Nanobody designs against a DUF559 domain-containing protein from Dysgonomonas

Target sequence: MKLSGNIERKVLYSELHKKLKEVDRFTMPEVPFSHFLPTKRKFRADFLMPVLKIIIEVNGGQFTGGRHTRGGDGYENDLVKINLAQIHGYKVLQFTYQMLKRGEHLKVLQMINNTTSSCVKL

Starting nanobody, numbered sequentially along the chain: EVQLVESGGGLVQPGGSLRLSCAASGRTFSDYFMAWFRQAPGQEREFVAGITPRGDVTLYADSVRGRFTNSRDNSKNTLYLQMNSLRAEDTAVYYCAASKRTSGSGYSGQGGFTYWGQGTLVTVSS

Here is the predicted structure of the unmutated complex.
Amino acid sequence: MKLSGNIERKVLYSELHKKLKEVDRFTMPEVPFSHFLPTKRKFRADFLMPVLKIIIEVNGGQFTGGRHTRGGDGYENDLVKINLAQIHGYKVLQFTYQMLKRGEHLKVLQMINNTTSSCVKL
Amino acid sequence: EVQLVESGGGLVQPGGSLRLSCAASGRTFSDYFMAWFRQAPGQEREFVAGITPRGDVTLYADSVRGRFTNSRDNSKNTLYLQMNSLRAEDTAVYYCAASKRTSGSGYSGQGGFTYWGQGTLVTVSS
């Protein structure tokens, strides 16, 4: 049985959350930037891995009705969001839903674990 | 398991300051993500501030950012909330909370925290 696109995306998002918590057990979904960065911008992280200082973004919404109604402004807002996070010492990792289906995030998370295991346990 | 006891609440004038403490007993305080929540009468309990086990990342609700400072001293098993520039809308019972992991929407809601203190009342009034 093939899941609908919307349902499949919710499943992939939930499974990503579970995998992220295996790496940083304090991973939090949908965190406003204003809660952990000095900004008044209304950006929201799809996931915050606060111990590792990593923000996870799932960019599947770029082709939803809400994303395309922003035109080029949506792209520039994404750049502002990424730059703001990185200038404050957060790494930003981005995945599409197709990348999640292929498991590309698992390879990235394994690399994170290998690095942290050799230096500082998280 | 851990037991949490808040202190430092009281009556204060608008613009004043208070420092809340949360003493933790039990094992391994340094393993916990710690948070402050508050609840005004007739309102849902709301997130105020959070802090990672090592204290290197702090999170603040928009309503308190810039006025409150959340910190911890792992050698004393104590969590602190320094509250400056207090306003009448800060009047609430303040709770200390702890979790070894977050769940679902846990950091902004109370469901992600396993251990809670009994609360300390802060009243901001002329």

All structures and binding outcomes here are computed predictions, not measurements.

1. F113->Y changes a CDR3 residue that has no steady contact with the target. With this substitution, predicted binding improves, and the design becomes the current lead. Y113 makes no steady contact either, although binder L59 now packs against target H35. Any benefit from the added hydroxyl is presumably indirect.

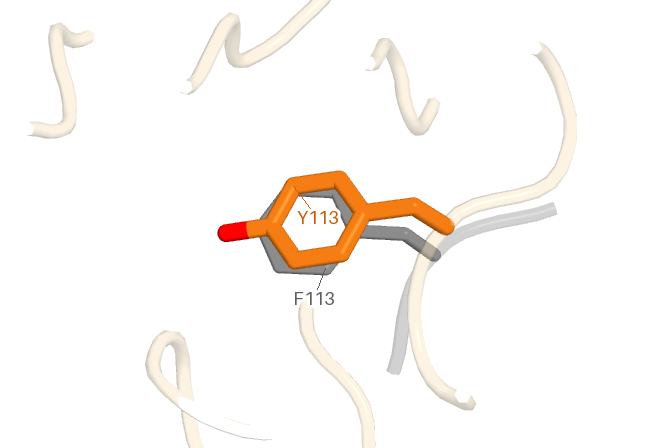
F113->Y, with no target residue near enough to draw; close-ups show the old side chain in gray, the new one in orange and target residues in blue. Only one of the repeated predictions is pictured each time, with dashes for its possible hydrogen bonds; the text follows the consensus of the predictions, so the two can differ.

2. R101->L replaces a CDR3 arginine that only grazes target R25 and F26. In the model, it appears strongly detrimental to binding and is dropped. L101 still brushes R25, but neighboring binder T102 loses its packing on F26 and its hydrogen bond to the target T27 backbone. A branched hydrophobe in place of a flexible, charged side chain may unsettle the loop.

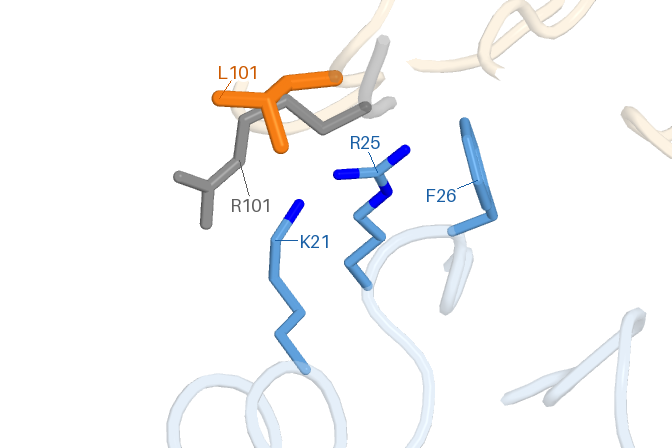
R101->L beside target K21, R25 and F26.

3. V57->W enlarges a CDR2 residue that packs against target P50 and K53. The substitution probably impairs binding severely, by this calculation, and the lead keeps valine. No reliable bound arrangement emerges. The rigid indole may be too large for the space valine occupies.

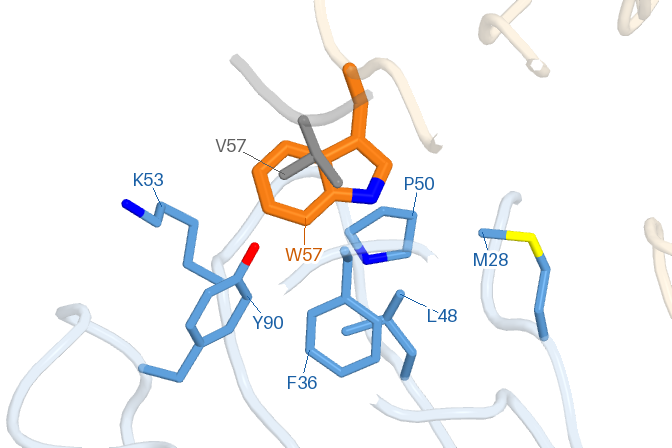
V57->W among target M28, F36, L48, P50, K53 and Y90.

4. F33->M + R54->M + T58->V spans CDR1 and CDR2. Binder F33 packs against target F26 and M28, R54 has no steady partner, and T58 lightly touches target H35 and F36. On this prediction, the combination would make binding weaker, so it is set aside. M33 and V58 keep the same partners, and M54 finds none. Methionine may cover the hydrophobic patch less well than a flat ring, but the contacts do not identify the cause.

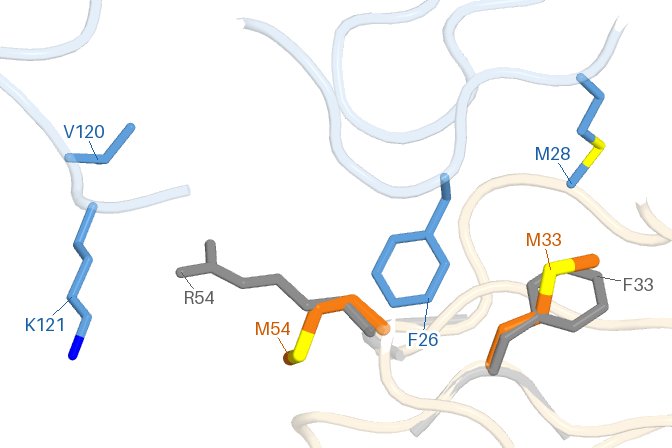
F33->M and R54->M with target F26, M28, V120 and K121.

5. L59->A + K100->Y + T102->Y alters CDR2 and CDR3. Binder L59 packs against target M28, H35 and F36, and K100 makes a backbone hydrogen bond to target R25. T102 packs against target F26 and M28 and hydrogen bonds with K21 and T27. Relative to the current lead, the modelled set is likely to be highly detrimental to binding, and it is not kept. The complex cannot be placed with confidence. Alanine may leave a gap at 59, or tyrosine may crowd 102, but the effects cannot be separated.

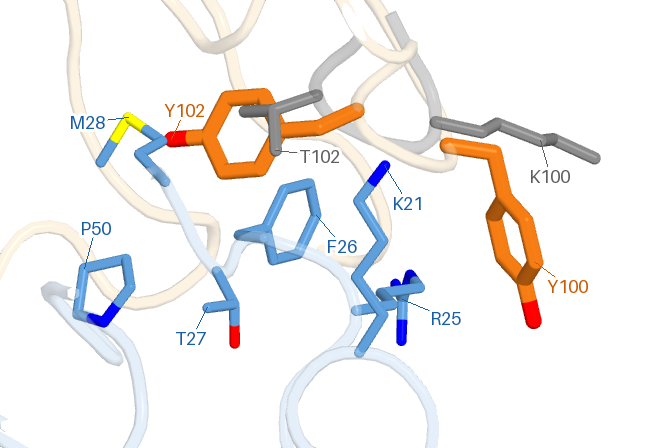
T102->Y and K100->Y near target K21, R25, F26, T27, M28 and P50.

6. Next is F33->R alone, at the CDR1 ring resting on target F26 and M28. It hurts predicted binding badly, and phenylalanine stays. The model finds no convincing way to dock the variant. Burying a charge against these nonpolar side chains, while giving up aromatic packing, is a plausible cause.

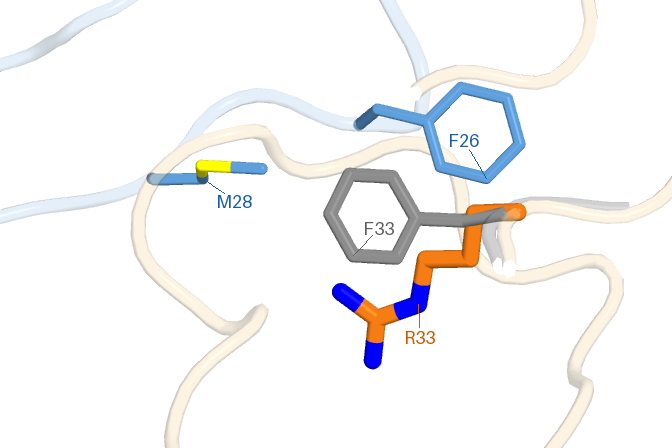
F33->R, overlaid on the earlier design's pose, with target F26 and M28.

7. T58->Y + L59->S + R101->Y changes two CDR2 residues and one in CDR3. Binder T58 grazes target H35 and F36, L59 packs against those two and M28, and R101 grazes target R25 and F26. With these substitutions, computed binding weakens sharply, and the lead is unchanged. The binding geometry is uncertain. A small polar serine seems ill suited to leucine's hydrophobic site, though either tyrosine could also contribute.

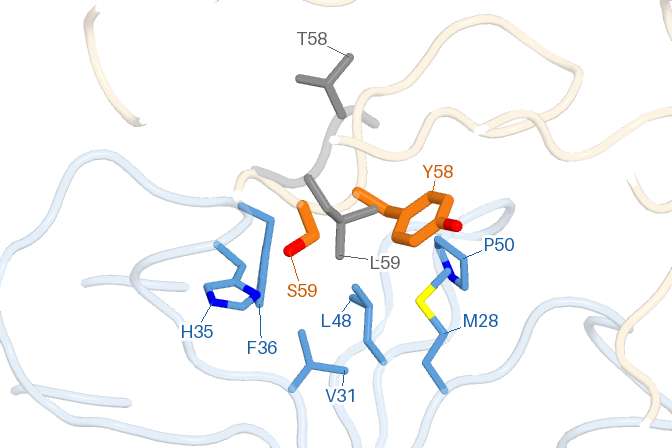
L59->S and T58->Y, overlaid on the earlier design's pose, with target M28, V31, H35, F36, L48 and P50.

8. T52->Y puts a ring where a small CDR2 residue packs against target P50. In the prediction, it appears very detrimental to binding and is discarded. No dependable pose is obtained, which suggests too little room for tyrosine beside the proline.

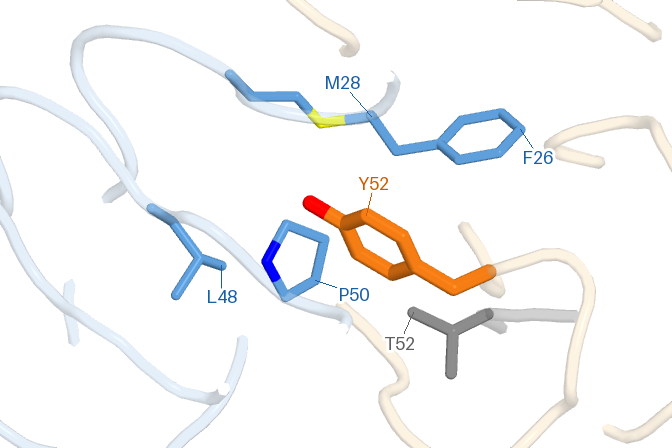
T52->Y near target F26, M28, L48 and P50.

9. V57->M returns to the CDR2 valine lying against target P50 and K53. According to the model, it probably impairs binding, so valine remains. M57 keeps P50, reaches target F36, L48 and Y90, and loses K53. The wider reach brings no predicted benefit. Taken with the tryptophan result, this suggests that a compact side chain fits here better than a long or bulky one.

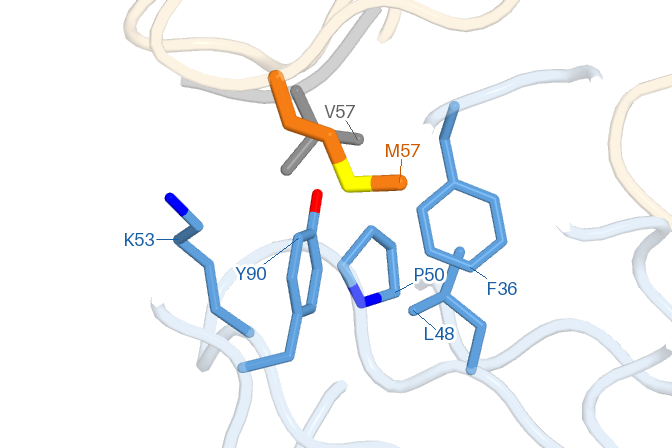
V57->M with target F36, L48, P50, K53 and Y90.

10. T102->L replaces the CDR3 threonine that packs against target F26 and M28, bonds through its backbone to K21, and hydrogen bonds to the T27 backbone. On this prediction, it would make binding stronger, and the design becomes the current lead. L102 keeps the K21 bond and the packing but gives up the T27 bond. A larger nonpolar surface against F26 and M28 seems to be worth more than the threonine hydroxyl.

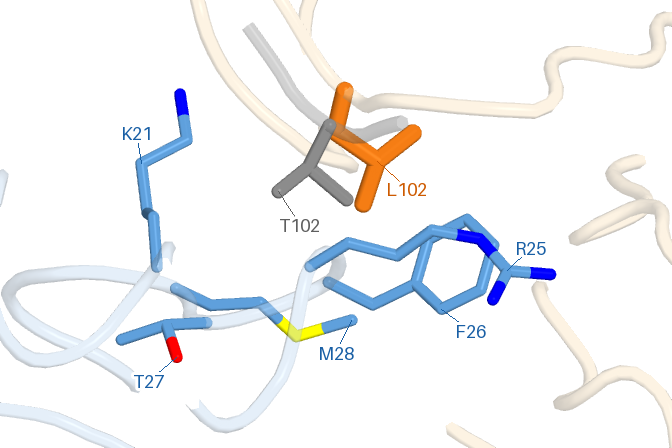
T102->L with target K21, R25, F26, T27 and M28.

11. R101->K exchanges one basic residue for another at the CDR3 position that skims target R25 and F26. Relative to the current lead, it is likely to be neutral for predicted binding, and arginine is retained. K101 only brushes F26. Comparison with leucine suggests that a long, charged side chain suits this position. With no salt bridge to the target in evidence, the reason may lie in solvation or loop shape.

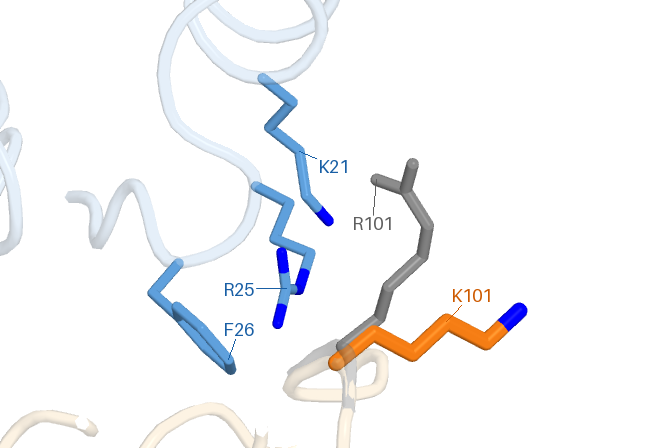
R101->K beside target K21, R25 and F26.

12. Consider L59->Y, at the CDR2 leucine packed against target M28, H35 and F36. It greatly hurts modelled binding and is not carried forward. The variant has no well-defined position on the target. This single substitution shows that the site is sensitive, perhaps because a long ring with a polar tip cannot fit where leucine does.

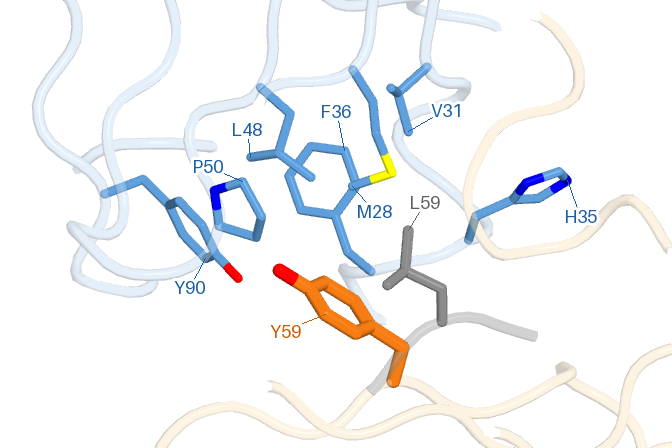
L59->Y among target M28, V31, H35, F36, L48, P50 and Y90.

13. D31->V + D56->G + K100->Y touches each CDR. Binder D31 and K100 both make backbone hydrogen bonds to target R25, while D56 has no steady contact. With this combination, predicted binding improves, and all three substitutions enter the current lead. Both backbone bonds survive, as they need no particular side chain. Y100 adds packing against R25, G56 grazes target K53, and binder V57 gains contact with target Y90. An aromatic ring lying along arginine is often favorable, and glycine may let CDR2 settle closer, but no single substitution can be credited. Tyrosine at 100 is at least tolerated here, which points suspicion in design 5 toward positions 59 and 102.

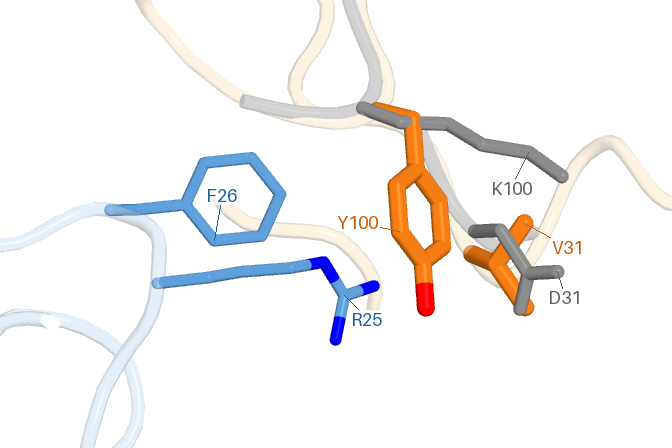
K100->Y and D31->V with target R25 and F26.

14. P53->R + Y100->F + Y107->S changes residues that all touch the target. Binder P53 in CDR2 packs against target F26. In CDR3, Y100 packs against target R25 and bonds to it through the backbone, while Y107 packs against target M28 and V31 and hydrogen bonds to H35. The computed combination appears strongly detrimental to binding and is dropped. No trustworthy complex results. Serine cannot span tyrosine's contacts, and arginine brings charge to a hydrophobic spot. Either seems more disruptive than losing the hydroxyl at 100, although none is tested alone.

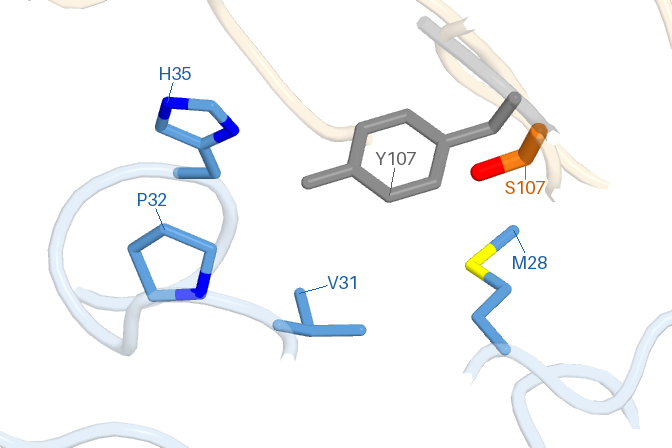
Y107->S, overlaid on the earlier design's pose, with target M28, V31, P32 and H35.

15. L59->H introduces an imidazole where the CDR2 leucine meets target M28, H35 and F36. It probably impairs binding severely in the model, and leucine stays. The variant cannot be docked with confidence. Histidine is close to leucine in size but flat and polar, so the site seems to require nonpolar character and shape as well as suitable volume.

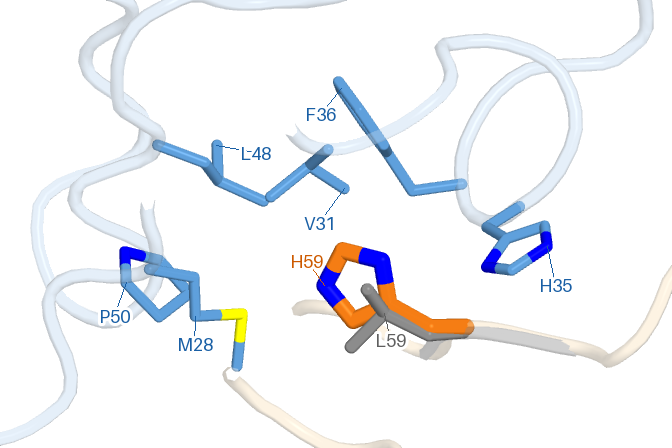
L59->H, overlaid on the earlier design's pose, with target M28, V31, H35, F36, L48 and P50.

The best overall is design 13, carrying D31->V + D56->G + K100->Y + T102->L + F113->Y. It is predicted to bind far better than the starting nanobody, with a confidently modelled interface.

Final sequence: EVQLVESGGGLVQPGGSLRLSCAASGRTFSVYFMAWFRQAPGQEREFVAGITPRGGVTLYADSVRGRFTNSRDNSKNTLYLQMNSLRAEDTAVYYCAASYRLSGSGYSGQGGYTYWGQGTLVTVSS

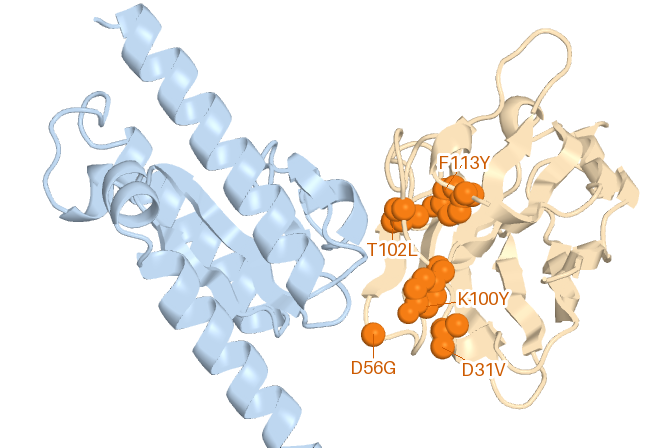
The final complex, with the target in pale blue, the binder in pale orange and side chains that differ from the start as orange spheres.

The predictions favor close nonpolar packing around target F26 and M28, supplied by an aromatic ring at binder 33, proline at 53 and leucine at 102. They favor leucine at binder 59 against target M28, H35 and F36, where every design with a replacement fares far worse. Near target P50, compact side chains such as binder T52 and V57 are preferred.

Around this core, binder Y107 packs against target M28 and V31 and hydrogen bonds to H35. Binder V31 and Y100 hold target R25 through their backbones, with the tyrosine adding packing. Framework Y60, D62 and R65, never varied here, hydrogen bond to target S34, H35 and L37. Tyrosine at binder 113 and a long basic residue at 101 are also favored, despite little direct contact.

The predictions argue against charge at binder 33, bulky rings at 52 and 57, methionine at 57, polar or aromatic replacements at 59, and leucine at 101. They also disfavor shrinking 59 or 107, though that evidence comes only from combined substitutions.